# Side-chain changes at the interface of a minibinder and a carrier domain

The target was a carrier domain-containing protein from Acidobacteriota, possibly a single domain of it.

Target sequence: MLDWTMGLDLVEIVMRTEEEFDIEISDPEAEAIKTPGELINFVKTRPEVVRQELKEEEIRNRIWSILEDELGIKREEWTDNSRFIEDMNAG

Starting minibinder sequence: PSRRERRREFLARLERAAEGEGEDELLEELLEDDDLKSIFRAIVRFAARRFGSELLREFDRKARRGEIPDDREAYREALEEVLRIIRAFQ

Folding the sequences together gives this model.
Amino acid sequence: MLDWTMGLDLVEIVMRTEEEFDIEISDPEAEAIKTPGELINFVKTRPEVVRQELKEEEIRNRIWSILEDELGIKREEWTDNSRFIEDMNAG
Amino acid sequence: PSRRERRREFLARLERAAEGEGEDELLEELLEDDDLKSIFRAIVRFAARRFGSELLREFDRKARRGEIPDDREAYREALEEVLRIIRAFQ
Repeated sequence: MLDWTMGLDLVEIVMRTEEEFDIEISDPEAEAIKTPGELINFVKTRPEVVRQELKEEEIRNRIWSILEDELGIKREEWTDNSRFIEDMNAG
Repeated sequence: PSRRERRREFLARLERAAEGEGEDELLEELLEDDDLKSIFRAIVRFAARRFGSELLREFDRKARRGEIPDDREAYREALEEVLRIIRAFQ
């Protein structure tokens, strides 16, 4: 397959996260997020999310569910420090 | 089928439409299926960044604001721009 779709998984993950938490993630912000831990930290500090009073564990669980669904991987195959592209096969 | 499988199937349909097969049918299904709209919006955002299309950037901005959920003309214009980009790779 030609490279024209490389990076699409990451765009989908970001958009699903925006929908799940009712937030906006700018292109520069999305570019800076390389790991599940970084995505979780970004989301949990957003005023829109803080206002929802979700516990970090719930935020983490929702993001993990998005990652499993979008990447076709099982939760035990990665950690919050795994890199989306290099370690989790995001393309 | 999984989200990943549905996305891959949609990409294959886009490639066939770029070759002249089934564009109208794809547009019709896109307008009636929220999962396909979600997949298409991701493709639009990705293509806008990678290929620099102002038309796709404007579609993405409007979609983020909830302004085009059923706008056939907006979807048609975005779809045709995506197909034009794909044709450049064929």

All structures and binding effects described here were predicted by computation, and none was measured.

## Around target E12 and W4

The first step made the change I39T in binder helix 3, where isoleucine had only grazed target E12. The variant was predicted to bind about as strongly as the starting sequence, which remained the working design. T39 formed a backbone hydrogen bond with target E12, apparently of little value.

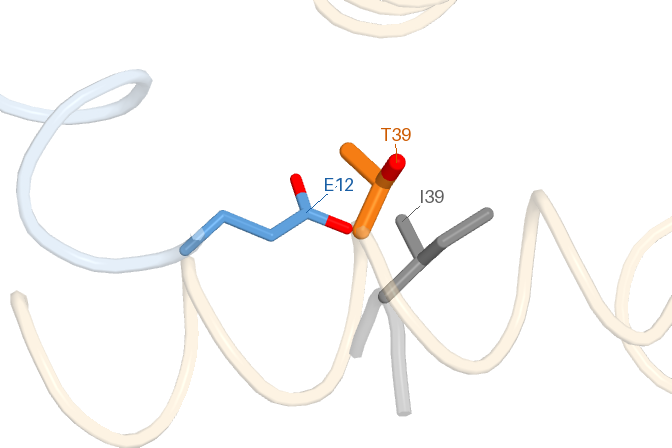
I39T beside target E12, with the old side chain in gray, the new one in orange and the target in blue. The close-ups each come from a single predicted structure, whose polar contacts are dashed; the description keeps to bonds found in a majority of the models.

I86L altered a helix 5 residue that rested against target W4. Against the working design, it likely tied on predicted binding and was not kept. Leucine also lay against the tryptophan, suggesting that the branching of the side chain mattered little.

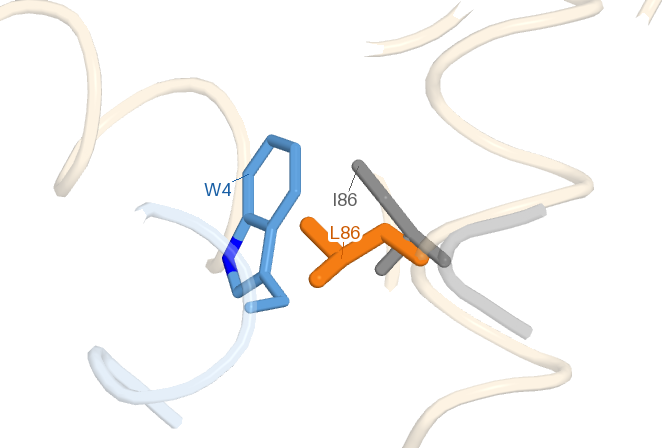
I86L beside target W4.

I86F replaced the same isoleucine next to target W4 with an aromatic residue. Predicted affinity was retained, and the working design stood. The ring preserved the contact, so the site appeared to accept a larger hydrophobic group without rewarding it.

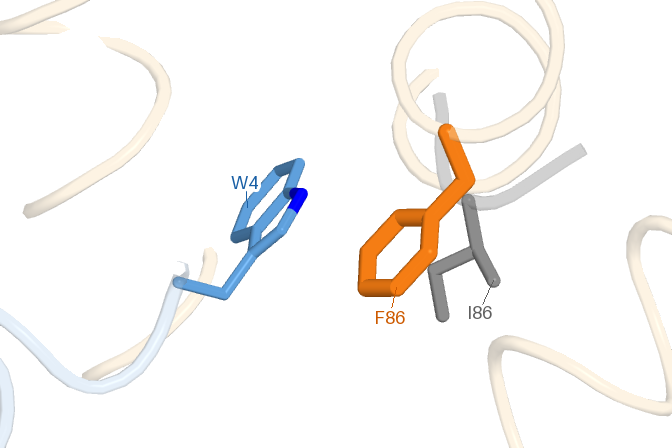
I86F beside target W4.

## Helix 3 along the target's N-terminal loop and helix

F46N changed a helix 3 phenylalanine that had spread across target W4, T5, M6, G7, L8 and V11. The variant was predicted to bind far more strongly and became the working design. N46 hydrogen-bonded to the backbone of target M6 and stayed against G7, L8 and V11, while binder R50 and F89 gained contact with target M6 and D3, respectively. A small polar side chain probably suited the exposed backbone of this loop better than a bulky ring.

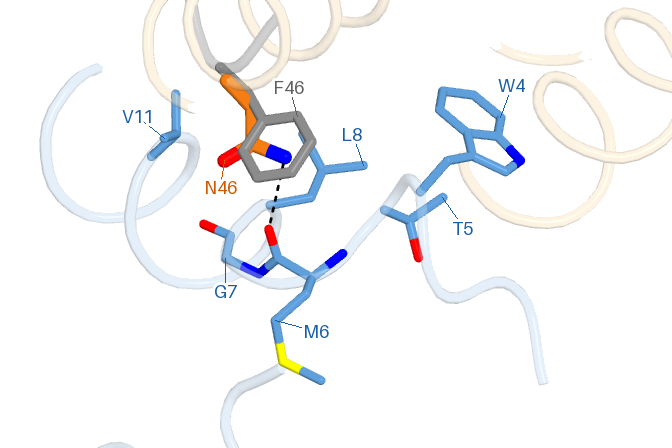
F46N with target W4, T5, M6, G7, L8 and V11.

R41M removed the charge from a helix 3 residue lying against target M15. It likely tied with the working design on modelled binding and was set aside. The new methionine only brushed target M15, so no useful hydrophobic pairing seemed to form.

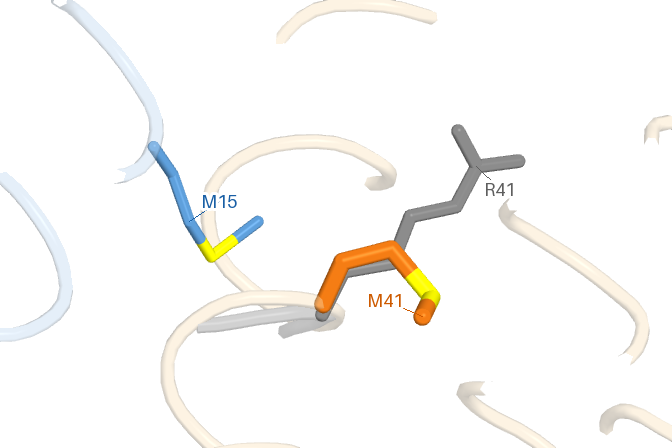
R41M beside target M15.

## Helices 1 and 5 around target W4

V82L lengthened a helix 5 side chain that scarcely reached target W4. Computed affinity was essentially unchanged, and valine stayed. Leucine made equally marginal contact, which suggested that the position was too remote for an extra carbon to matter.

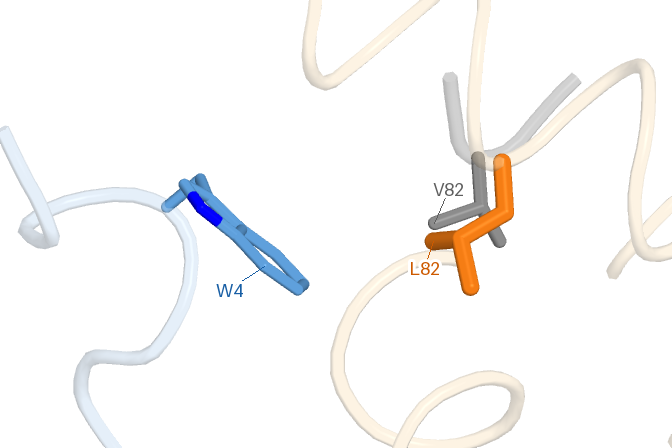
V82L near target W4.

F89M replaced a helix 5 ring that touched target D3 and W4. The variant was expected to bind about as strongly as the working design and was not adopted. Methionine met target L2 and W4, apparently trading one peripheral contact for another.

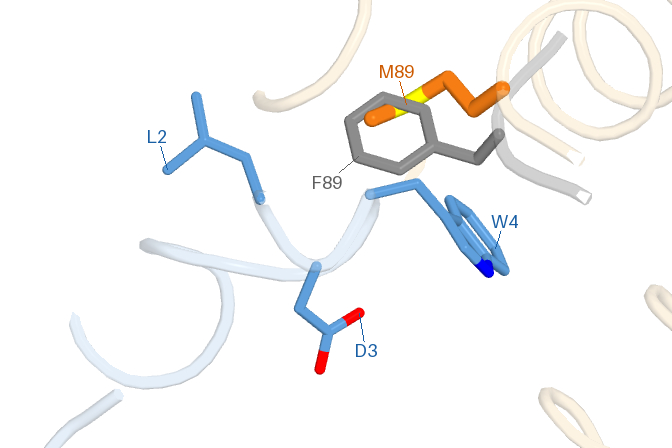
F89M with target L2, D3 and W4.

In helix 1, L11M changed a leucine seated against target W4, T5 and L8. The predicted result was a tie, leaving the working design in place. Methionine held target W4 and T5 but lost L8, and presumably supplied enough hydrophobic cover to stand in for leucine.

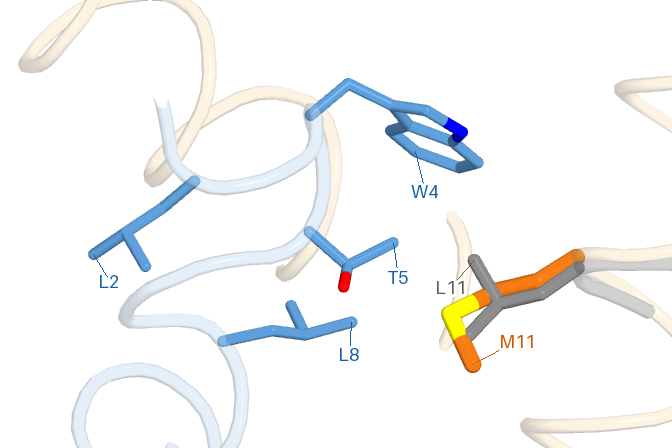
L11M with target L2, W4, T5 and L8.

E15V replaced a helix 1 glutamate that was hydrogen-bonded to target W4. Predicted affinity diminished relative to the working design, and the change was discarded. Valine touched target L2 instead, and binder L11 and N46 lost contact with target W4 and V11, respectively. A carboxylate can accept a hydrogen bond from the indole nitrogen, so glutamate may have helped seat the tryptophan in a way valine could not.

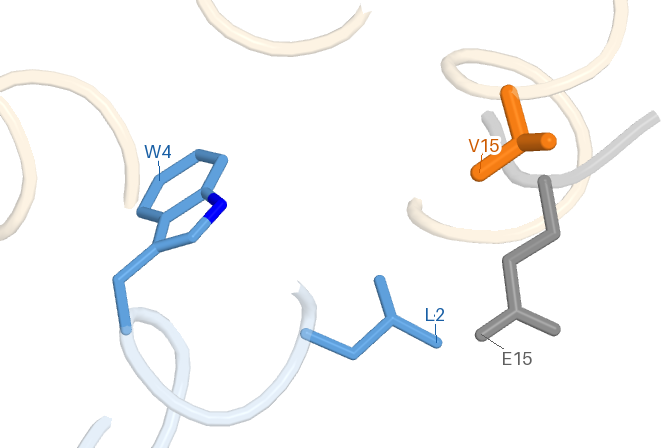
E15V with target L2 and W4.

F89I put a branched aliphatic residue in place of the ring adjoining target D3 and W4. In the model, it seemed to bind about as strongly as the working design, which was kept. Isoleucine touched only target W4, implying that neither aromaticity nor the D3 contact was required.

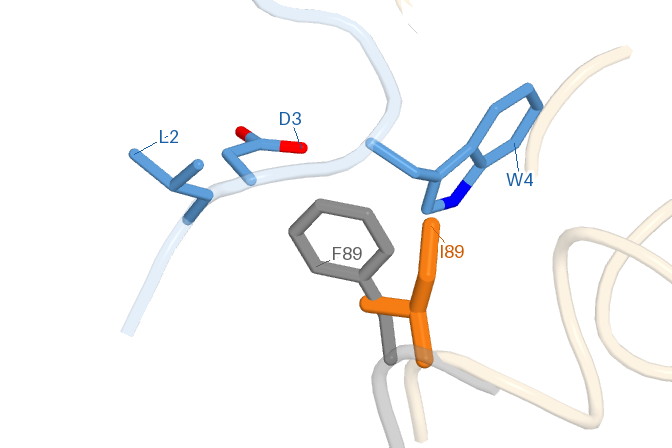
F89I with target L2, D3 and W4.

## The acidic patch and the N-terminal loop

R3F replaced a helix 1 arginine that formed salt bridges with target E12 and E70 but sat near the positive charge of target R16. Against the working design, it likely tied on computed binding and was not carried forward. Phenylalanine leaned on target E70, and the salt bridge from binder R49 to target D27 also disappeared. Relief of the repulsion may have offset the lost attractions.

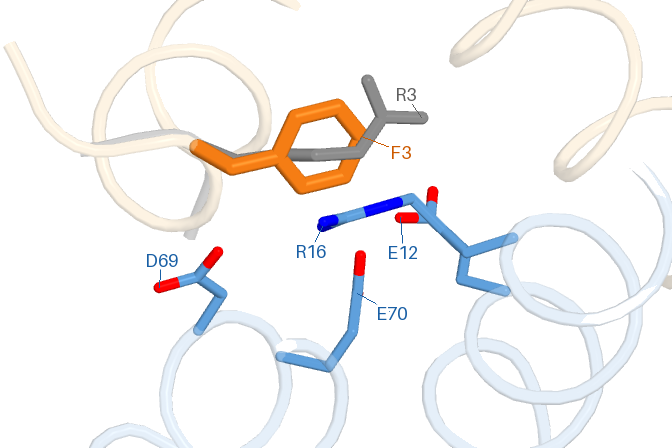
R3F with target E12, R16, D69 and E70.

N46T exchanged the asparagine that bonded to the backbone of target M6 and touched G7, L8 and V11. Predicted affinity was retained, and N46 stayed in the working design. Threonine contacted only target W4, while binder E15 lost its hydrogen bond to that residue and binder L11 its contact. The earlier gain at position 46 therefore probably owed more to removing phenylalanine than to the particular bond made by asparagine.

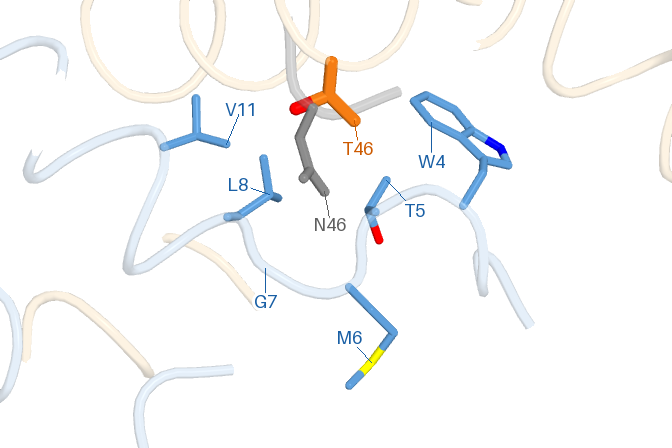
N46T with target W4, T5, M6, G7, L8 and V11.

E15I substituted isoleucine for the glutamate bonded to target W4. The variant was predicted to bind less strongly than the working design and was dropped. Isoleucine found no lasting partner, and binder L11 parted from target W4. Both β-branched hydrophobic residues thus fared poorly here. Since N46T had shed the same hydrogen bond without evident cost, their shape or lower helix propensity may also have contributed.

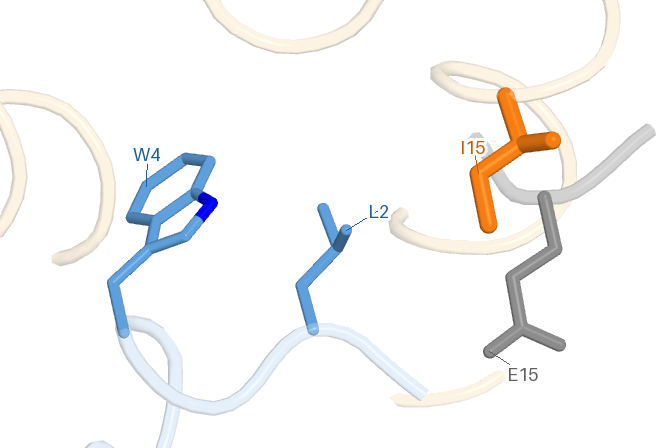
E15I with target L2 and W4.

F89N introduced a small amide where phenylalanine had met target D3 and W4. It likely tied with the working design on predicted binding and was not retained. Binder N89 made no persistent contact with the target, suggesting that this position contributed little.

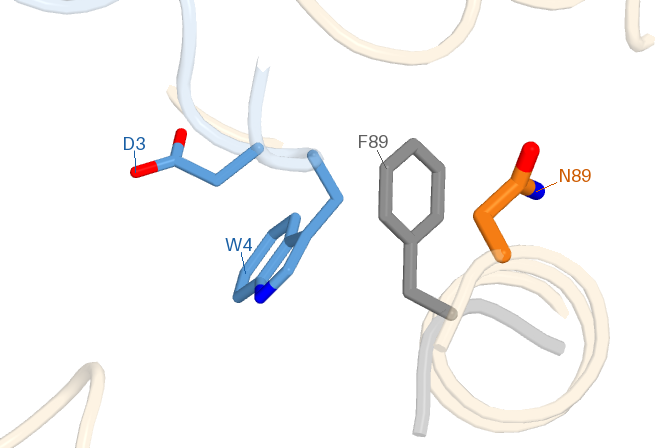
F89N with target D3 and W4.

## Helices 3 and 5 opposite target D3 to R16

I39F enlarged the helix 3 residue that lightly touched target E12. Predicted affinity improved, and I39F joined F46N in the working design. Phenylalanine still only skimmed target E12. Elsewhere, binder R3 gained contact with target R16, and binder R7 lost its hydrogen bond to the backbone of target E70. These contacts did not explain the gain, although altered packing within the binder was one possibility.

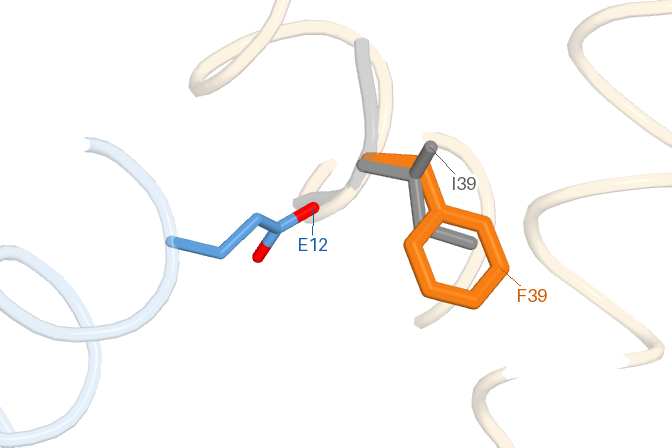
I39F beside target E12.

R41H replaced an arginine that by then made only glancing contact with target M15. The variant was expected to bind about as strongly as the working design, so arginine remained. Histidine was similarly detached, consistent with a peripheral role for the position.

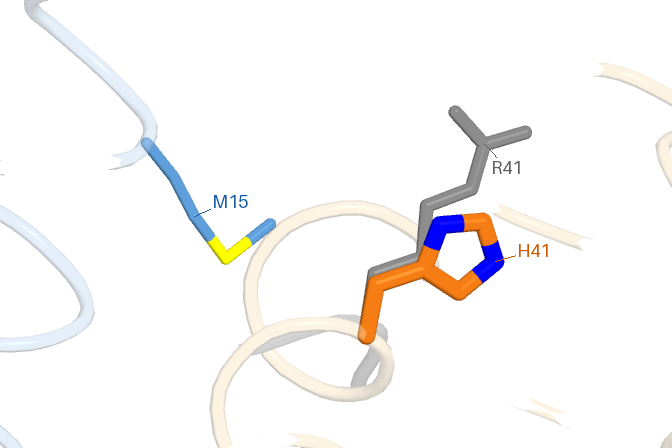
R41H beside target M15.

R50Y changed a helix 3 arginine that hydrogen-bonded to the backbone of target D3, W4 and M6 and lay along M6. Against the working design, it likely lost on modelled binding and was rejected. Tyrosine rested on target W4 without those bonds, and binder L11 and L14 lost contact with the tryptophan. A guanidinium group can donate to several backbone carbonyls at once, and probably secured the loop as a phenol could not.

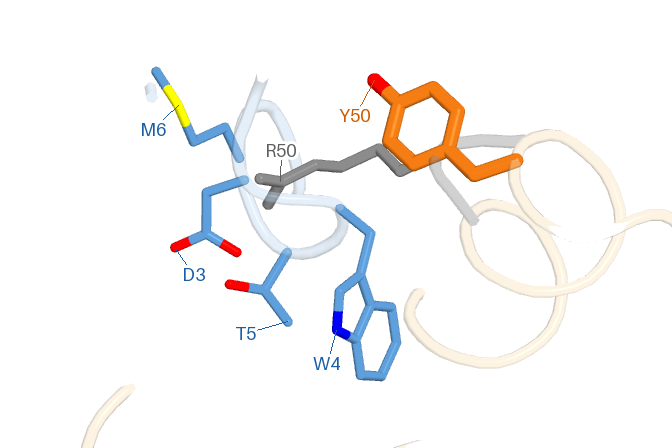
R50Y with target D3, W4, T5 and M6.

I86V shortened the helix 5 side chain resting on target W4. Computed affinity held level, and the working design was unchanged. Valine maintained the contact, as leucine and phenylalanine had, pointing to a hydrophobic site with loose size requirements.

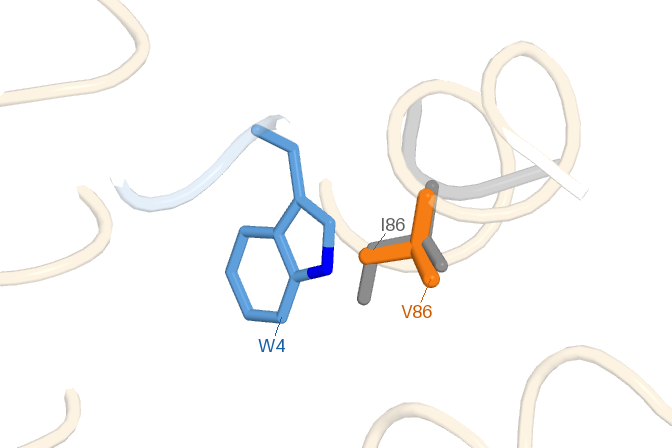
I86V beside target W4.

A42D placed a carboxylate where a helix 3 alanine had abutted target E12. The variant was predicted to bind about as strongly as the working design and was not adopted. Aspartate touched target E12 and M15 and formed a salt bridge with target R16. That attraction was probably cancelled by the nearby negative charge of E12 and by salt bridges lost from binder R3, R7 and R64.

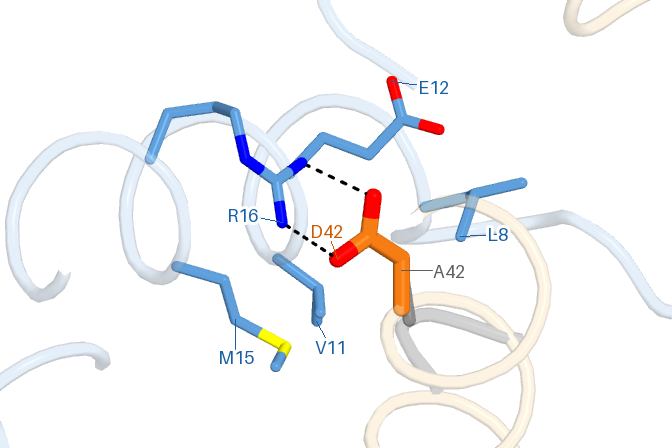
A42D with target L8, V11, E12, M15 and R16.

## The interface as a whole

The best design was F46N+I39F. It was predicted to bind far better than the starting design, and its interface was modelled with confidence.

Final sequence: PSRRERRREFLARLERAAEGEGEDELLEELLEDDDLKSFFRAIVRNAARRFGSELLREFDRKARRGEIPDDREAYREALEEVLRIIRAFQ

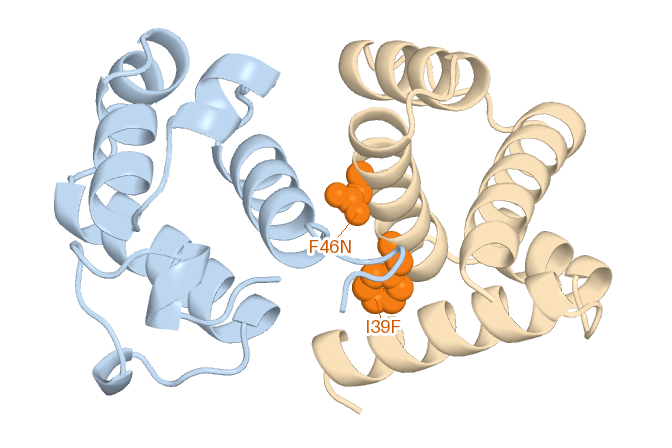
The final complex, with the target in pale blue, the binder in pale orange and the side chains that differ from the start as orange spheres.

The predictions favored a binder fitted closely to the target loop from D3 to G7. This called for a small polar residue, asparagine or threonine, at binder position 46, arginine at 50 to engage the loop backbone, and glutamate at 15 beside target W4. Binder L11, L14 and I86 gave that tryptophan a hydrophobic surround, with some latitude in side chain at 11 and 86. Phenylalanine was favored at 39 despite making little direct contact.

Beyond the loop, binder R3, R7, R45 and R64 paired with the target's acidic D9, E12, E18, D27 and E70, although only R3 was varied and it appeared replaceable. The changes tried at binder positions 41, 42, 82 and 89 made little predicted difference. The predictions disfavored a bulky phenylalanine at 46, tyrosine at 50, and valine or isoleucine at 15.